# Substitutions in a nanobody designed against a Peptococcus RelE/ParE family toxin

The target was a type II toxin-antitoxin system RelE/ParE family toxin from Peptococcus.

Target sequence: METVLLDDNRQLAQFLKQQRVSQEVFLQRALVRYRDVVRLHPEKIKTVPGAKHKGAMIFEFKLPFEAYRSFRVAFVRQDRQLRIIFASHEIKKKEFTKALKKTALVD

Starting nanobody, numbered sequentially along the chain: QVQLVESGGGLVRTGGSLRLSCAASGSDVILLVVKWYRQAPGLQREWIATIGTDGEVKYASSVEGRFTGSRENEETVYLYLNNLEPEDTAVYYCEVWLLSDFRRYWGQGTQVTVSS

Folding the sequences together gives this model.
């Protein structure tokens, strides 16, 4: 399976600080969810249409985090590595996509 | 561009065996979940097996015990068809998701014909 990393960027760092979640916990939960989705329901990983990050196609999936909150996570793939670039508590795809496209993360 | 190809079909007598393969071609191709379906003339497409990324296989009751799925490698899976009956005559398809783009692909199908 691919190596999963968090991108070093302000948007993701700020999100994690605001949510009071450590990078380690977030990455572990995202990895577990990603592996489950890929194993059982790969159709739940979607593209972010019309958006690229440094030339790479952007994908996204929902991350149930705790019983009362969920996030949506965006990532890119390169050389068998999955790099998480963005996350938000906005779980509606249209609003998540809009929020992501307003950042400098999108080309 | 990715091409997904089923192969291994043919004409066999009742009681015979075949090995179907589902293989993807292209650069850096990895198969995620693979599902096998079949479609007999005039019938709807029927799910027959799911091969997970971990190699675990689930079967439809109609083929359990006779068919065996396996993952050869990241680019190829097999479906072994044993103790074939005329009712197994169909075009067999694989449906795959690819790691590279998380999109679903179908092959063109491979014909299996079982004679009495």
């Amino acid at each position: 399976m691919e190596t999963v990393l968090l991108d070093d960027n302000r948007q993701l760092a700020q999100f994690l600080k605001q949510q009071r979640v450590s990078q380690e916990v977030f990455l572990q939960r995202a990895l577990v969810r990603y592996r489950d989705v890929v194993r059982l329901h790969p159709e739940k990983i979607k593209t972010v249409p019309g958006a690229k990050h440094k030339g790479a196609m952007i994908f996204e999936f929902k991350l149930p985090f705790e019983a009362y909150r969920s996030f949506r996570v965006a990532f890119v793939r390169q050389d068998r590595q999955l790099r998480i670039i963005f996350a938000s508590h906005e779980i509606k795809k249209k609003e998540f996509t809009k929020a992501l496209k307003k950042t400098a993360l999108v080309d | 561009q990715v091409q997904l190809v089923e192969s291994g079909g043919g004409l066999v007598r009742t009681g015979g065996s075949l090995r179907l393969s589902c293989a993807a071609s292209g650069s850096d191709v990895i198969l995620l979940v693979v599902k096998w379906y079949r479609q007999a003339p005039g019938l709807q497409r029927e799910w027959i097996a799911t091969i997970g990324t971990d190699g675990e296989v689930k079967y439809a009751s109609s083929v359990e015990g006779r068919f065996t799925g396996s993952r050869e490698n990241e680019e190829t899976v097999y479906l072994y068809l044993n103790n074939l009956e005329p009712e197994d005559t169909a075009v067999y398809y694989c449906e795959v998701w690819l790691l590279s783009d998380f999109r679903r692909y179908w092959g063109q199908g491979t014909q299996v014909t079982v004679s009495s």

All structures and changes in binding were computational predictions, not laboratory measurements.

## Leu99Phe and Phe102Tyr

Together, Leu99Phe and Phe102Tyr in CDR3 were predicted to boost binding, and this mutant became the current lead. Phe99 preserved leucine's contacts with target Glu2 and Arg77. Tyr102 kept the ring against target Tyr34, Ile45, Phe59, Phe75 and Arg77 and added a hydrogen bond to Tyr34, one possible source of the gain.

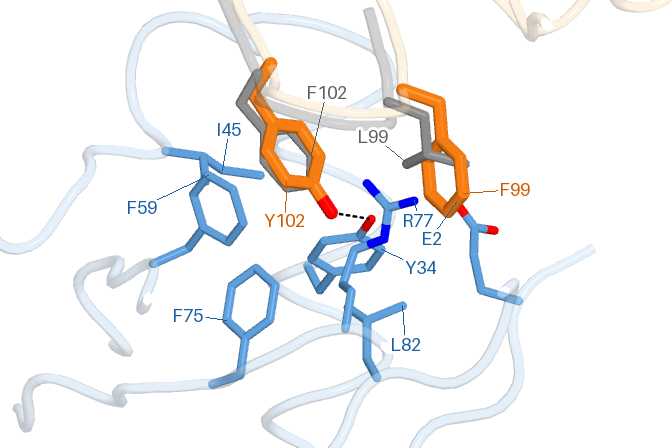
Phe102Tyr and Leu99Phe (old side chains gray, new orange) with target residues (blue) including Glu2, Tyr34 and Arg77. Throughout, dashed lines are the polar contacts of just the one model drawn; the text follows the consensus of the predictions, so the two can differ.

## Leu32Val, Val33Ala and Tyr102Phe

The modelled interaction weakened when Leu32Val and Val33Ala in CDR1 accompanied Tyr102Phe. The smaller CDR1 side chains still reached target Val38 and Pro42, but the hydrogen bond to target Tyr34 disappeared, as did the packing of binder Thr53 and Asp54 against target Arg39.

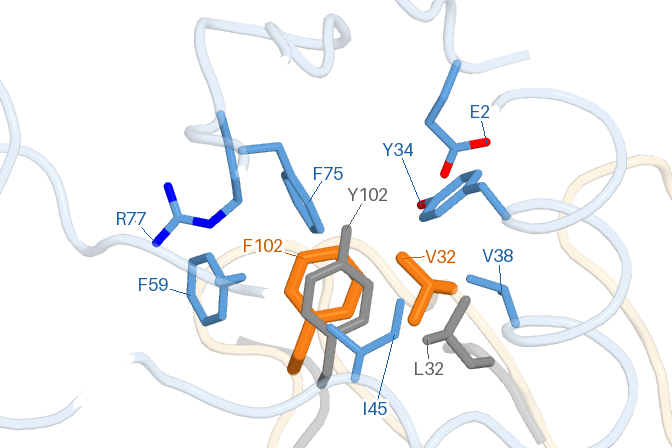
Tyr102Phe and Leu32Val with target Tyr34, Val38 and Phe59.

## Leu32Phe and Phe99Leu

The Leu32Phe, Phe99Leu mutant was predicted to bind worse than the current lead and could not be placed reliably. Leu99 had been accommodated in the starting design, so suspicion fell on the ring replacing Leu32 beside target Val38.

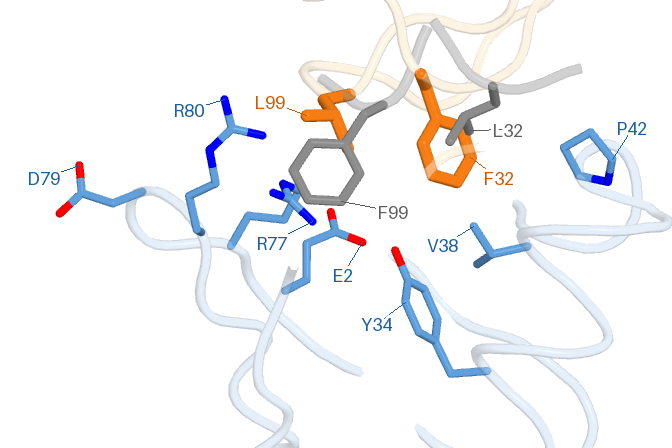
Phe99Leu and Leu32Phe with target Glu2, Val38 and Arg77.

## Gly52Asp

Gly52Asp in CDR2 sharply diminished predicted binding. The glycine had no consistent target contact, and the mutant's binding mode was uncertain. A charged side chain may have crowded the loop or altered its shape.

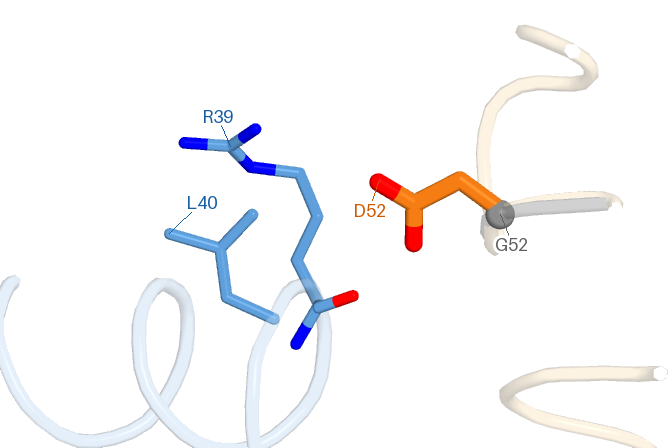
Gly52Asp superimposed on the earlier design's pose, with target Arg39 and Leu40.

## Leu32Phe, Asp101Glu and Tyr102Phe

Combining Leu32Phe, Asp101Glu and Tyr102Phe made the modelled interaction much weaker. Binder Asp101 had only grazed target Phe59 and Arg77, whereas Leu32 had packed against target Val38 and Tyr102 had hydrogen-bonded to target Tyr34. No dependable complex emerged to explain the loss.

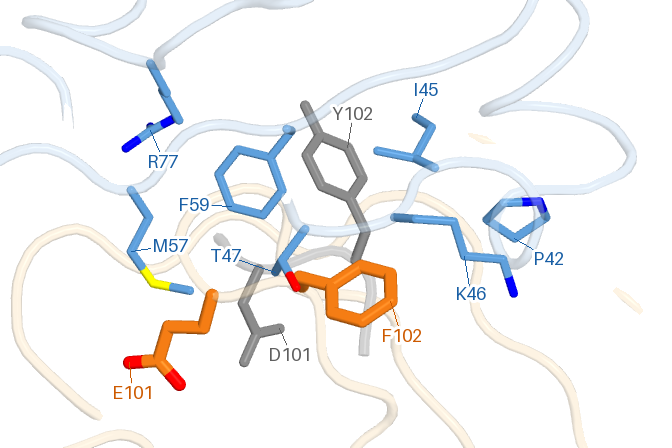
Tyr102Phe and Asp101Glu with target Ile45, Phe59 and Arg77.

## Val33Thr, Phe99Met and Tyr102Phe

With Val33Thr, Phe99Met and Tyr102Phe, the nanobody was predicted to bind far worse. The changes added polarity beside target Pro42, removed a ring from beside target Glu2 and Arg77, and deleted the tyrosine hydroxyl. The pose was unresolved, and their effects could not be separated.

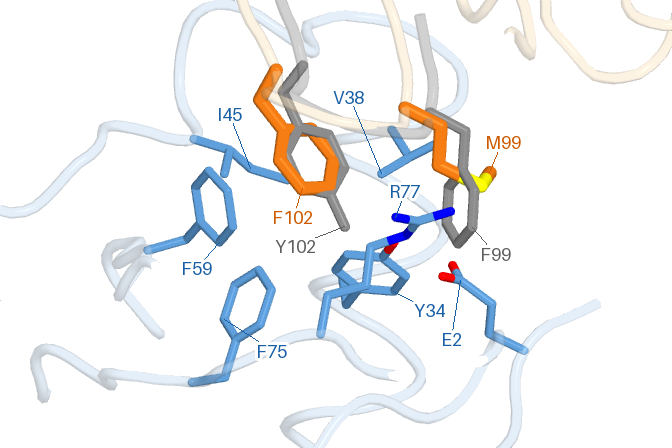
Tyr102Phe and Phe99Met with target Glu2, Tyr34 and Arg77.

## Leu32Met

Leu32Met left predicted binding essentially unchanged and was not retained. Methionine kept the contact with target Val38 and also reached Pro42. Target Arg77 gained a hydrogen bond with binder Tyr102 but lost one with the backbone of binder Ser100. A flexible hydrophobic side chain of similar size thus seemed acceptable.

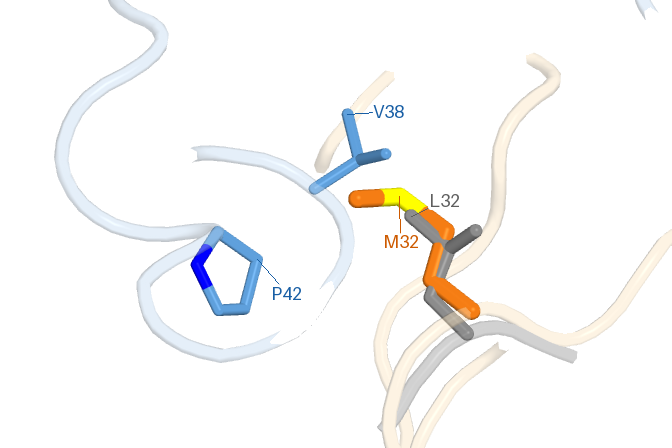
Leu32Met with target Val38 and Pro42.

## Glu56Val and Tyr102Met

Glu56Val in CDR2, paired with Tyr102Met, greatly weakened the modelled interaction, leaving no trustworthy pose. Binder Glu56 had made no stable contact, so the likelier cause was losing the tyrosine from the largely hydrophobic patch of target Tyr34, Ile45, Phe59 and Phe75.

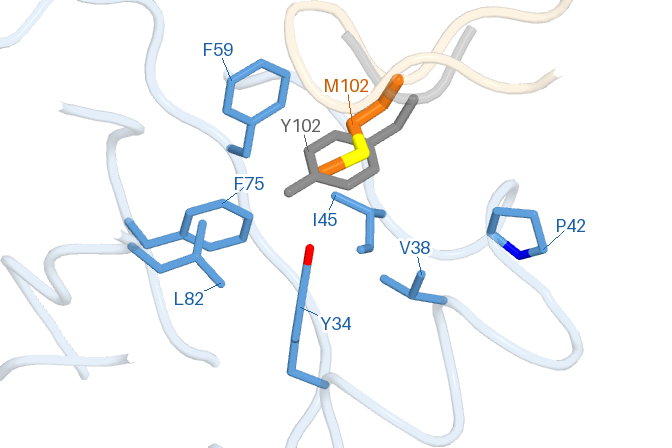
Tyr102Met with target Tyr34, Ile45, Phe59 and Phe75.

## Asp28Gly, Phe99Ser and Ser100Lys

The mutant carrying Asp28Gly, Phe99Ser and Ser100Lys was predicted to bind better and became the current lead. Ser99 gave up the ring's packing but kept the backbone hydrogen bond to target Arg77, while Lys100 lost serine's bond to that residue. In CDR1, Gly28 lightly touched target Asp79, so removing a negative charge may have eased repulsion.

Binder Ile30 now met target Glu2. In the framework, Glu74 hydrogen-bonded to the backbone of target Met1, and Glu75 formed a salt bridge with target Arg80. No single substitution could be credited.

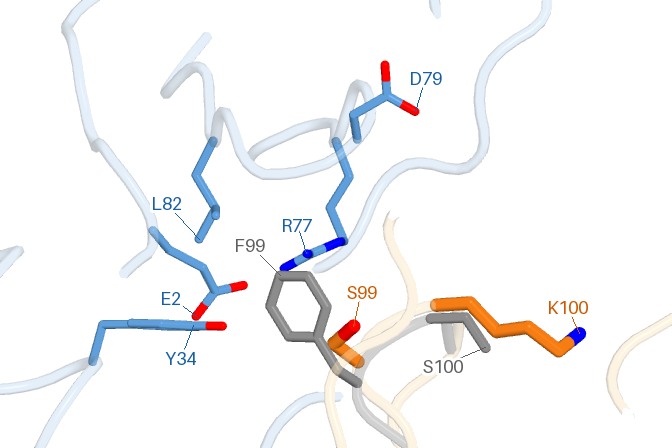
Phe99Ser and Ser100Lys with target Glu2, Arg77 and Asp79.

## Trp97Phe, Ser99Phe and Tyr102Phe

Predicted binding fell steeply with Trp97Phe, Ser99Phe and Tyr102Phe. These CDR3 changes shrank the ring that had rested on target Pro42, restored bulk at position 99, and removed the hydroxyl that by then bonded to target Tyr34 and Arg77. The mutant's own contacts could not be assigned.

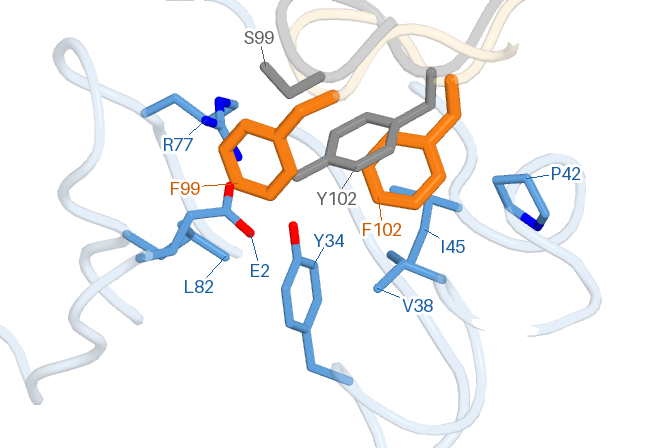
Tyr102Phe and Ser99Phe superimposed on the earlier design's pose, with target Glu2, Tyr34 and Arg77.

## Gly52Asp in the Gly28, Ser99, Lys100 background

Introduced into the current lead, Gly52Asp again weakened the modelled interaction. Glycine had just brushed target Arg39, whereas aspartate packed against and hydrogen-bonded to target Thr47. That bond belonged to a different pose, so it was not a simple addition to the existing interface.

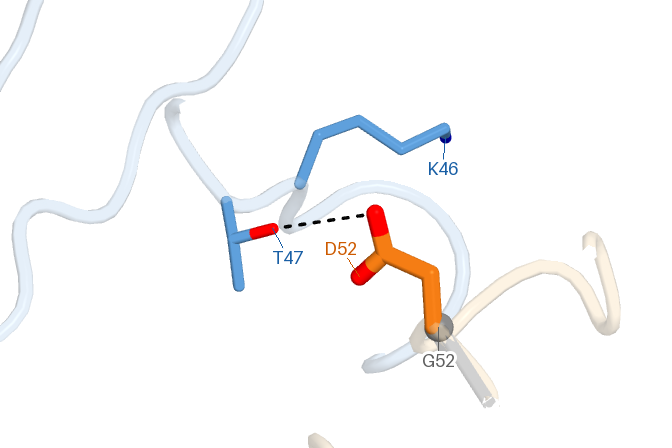
Gly52Asp with target Lys46 and Thr47, the old binder superimposed on the new pose.

## Asp54Tyr

Asp54Tyr in CDR2 was predicted to boost binding greatly and was carried forward. Aspartate had contacted only target Arg39, while tyrosine lay against Arg35, Val38 and Arg39 of the target helix. Its broad ring probably suited the valine and the long arginine side chains.

Binder Thr53 gained a hydrogen bond to the backbone of target Val38, and binder Glu56 a salt bridge with target Arg39, although Tyr102 no longer packed against target Arg77.

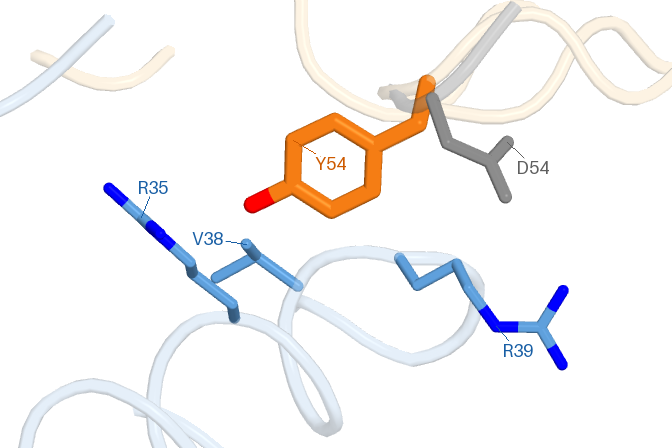
Asp54Tyr with target Arg35, Val38 and Arg39.

## Tyr102Phe

On its own, Tyr102Phe diminished predicted binding. Phenylalanine still sat against target Tyr34, Ile45, Phe59 and Phe75, but the hydrogen bonds to Tyr34 and Arg77 were gone. This suggested that the hydroxyl mattered, and that its absence had also hurt earlier Phe102 mutants.

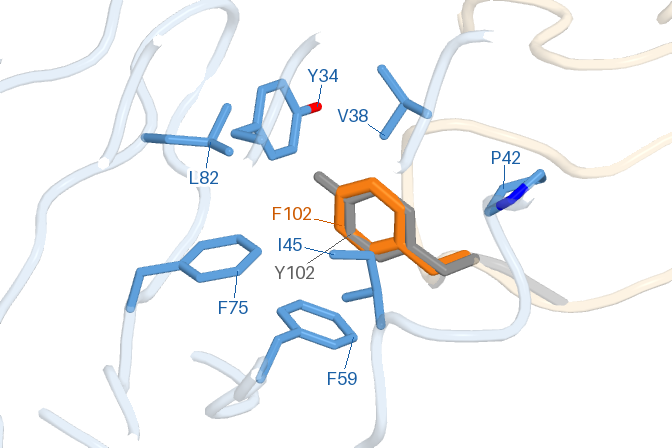
Tyr102Phe with target Tyr34, Ile45, Phe59 and Phe75.

## Tyr54Val, Ser99Asn and Asp101Val

The modelled interaction became far weaker with Tyr54Val, Ser99Asn and Asp101Val, and no reliable complex was obtained. Val54 was probably too short to span target Arg35, Val38 and Arg39, and Asn99 may have disturbed serine's hydrogen bonds to target Arg77. Binder Asp101 had been peripheral.

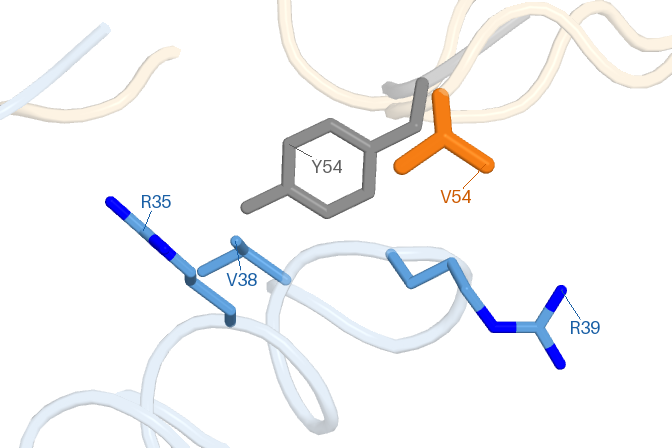
Tyr54Val superimposed on the earlier design's pose, with target Arg35, Val38 and Arg39.

## Val29Ala and Tyr102Trp

The Val29Ala, Tyr102Trp mutant was predicted to bind much worse. Position 29 in CDR1 had no lasting target contact in either form. Trp102 reached target Val38 and bonded to the backbone of Pro42, but lost the contact with Phe75 and the hydrogen bonds to Tyr34 and Arg77, suggesting that the larger ring fitted poorly.

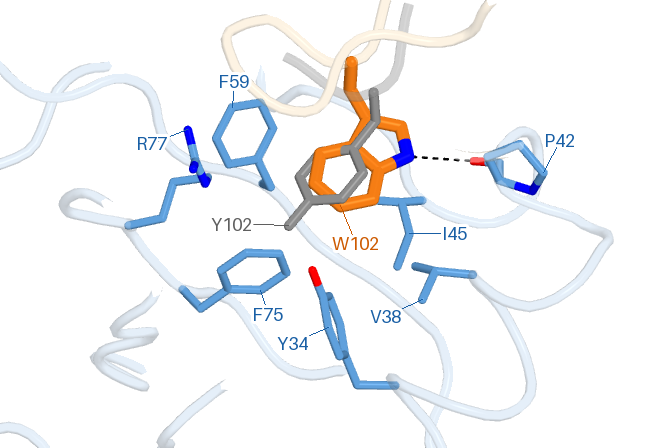
Tyr102Trp with target Tyr34, Pro42, Phe75 and Arg77.

## Leu32Trp and Asp101Phe

Leu32Trp with Asp101Phe strongly diminished predicted binding. Binder Leu32 had by then rested on target Pro42, and tryptophan additionally reached Tyr34, Val38 and Ile45. Binder Phe101 only skimmed target Phe59, Trp97 gained target Glu43, and Ile30 lost target Glu2. These contacts did not readily explain so large a decline.

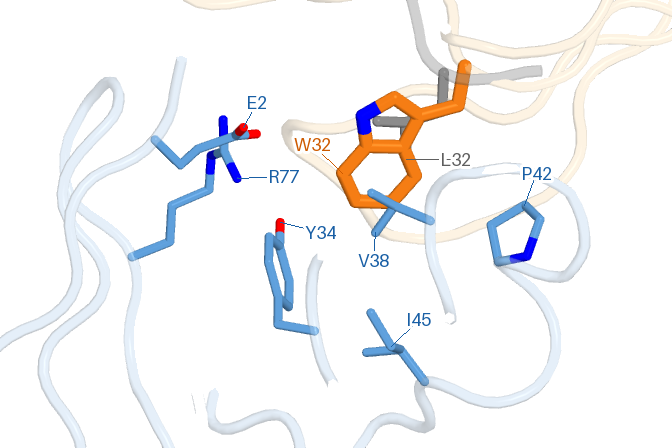
Leu32Trp with target Tyr34, Val38, Pro42 and Ile45.

## The final design and what the predictions favored

The best design was the Asp54Tyr mutant, predicted to bind far better than the starting nanobody. Its net substitutions were Asp28Gly, Asp54Tyr, Leu99Ser, Ser100Lys and Phe102Tyr.

Final sequence: QVQLVESGGGLVRTGGSLRLSCAASGSGVILLVVKWYRQAPGLQREWIATIGTYGEVKYASSVEGRFTGSRENEETVYLYLNNLEPEDTAVYYCEVWLSKDYRRYWGQGTQVTVSS

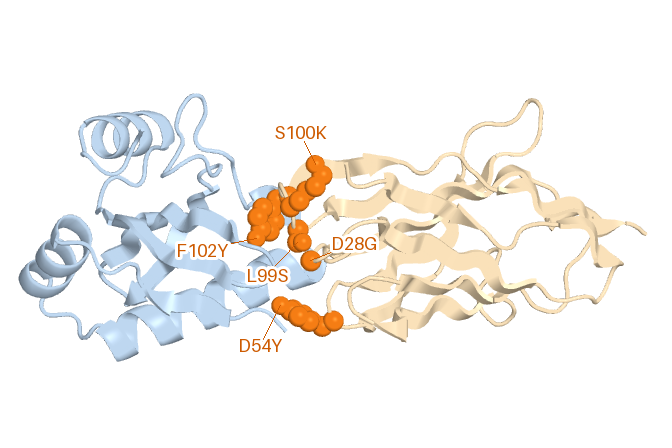
The final complex, with the target pale blue, the binder pale orange and side chains differing from the start as orange spheres.

The predictions favored two binder tyrosines. Tyr54 covered the target helix at Arg35, Val38 and Arg39, supported by binder Thr53 and Glu56. Tyr102 combined ring packing against target Tyr34, Ile45, Phe59 and Phe75 with hydrogen bonds to Tyr34 and Arg77.

Around them, hydrophobic binder residues Leu32, Val33 and Trp97 gathered on target Pro42, and acidic framework residues Glu74 and Glu75 paired with target Arg80. At binder position 99, a small serine sufficed to hydrogen-bond to target Arg77.

The predictions disfavored aspartate at binder position 52 and loss of the hydroxyl at 102. Aromatic residues at 32, valine at 54, and methionine or tryptophan at 102 also appeared best avoided, although these were tested only alongside other substitutions.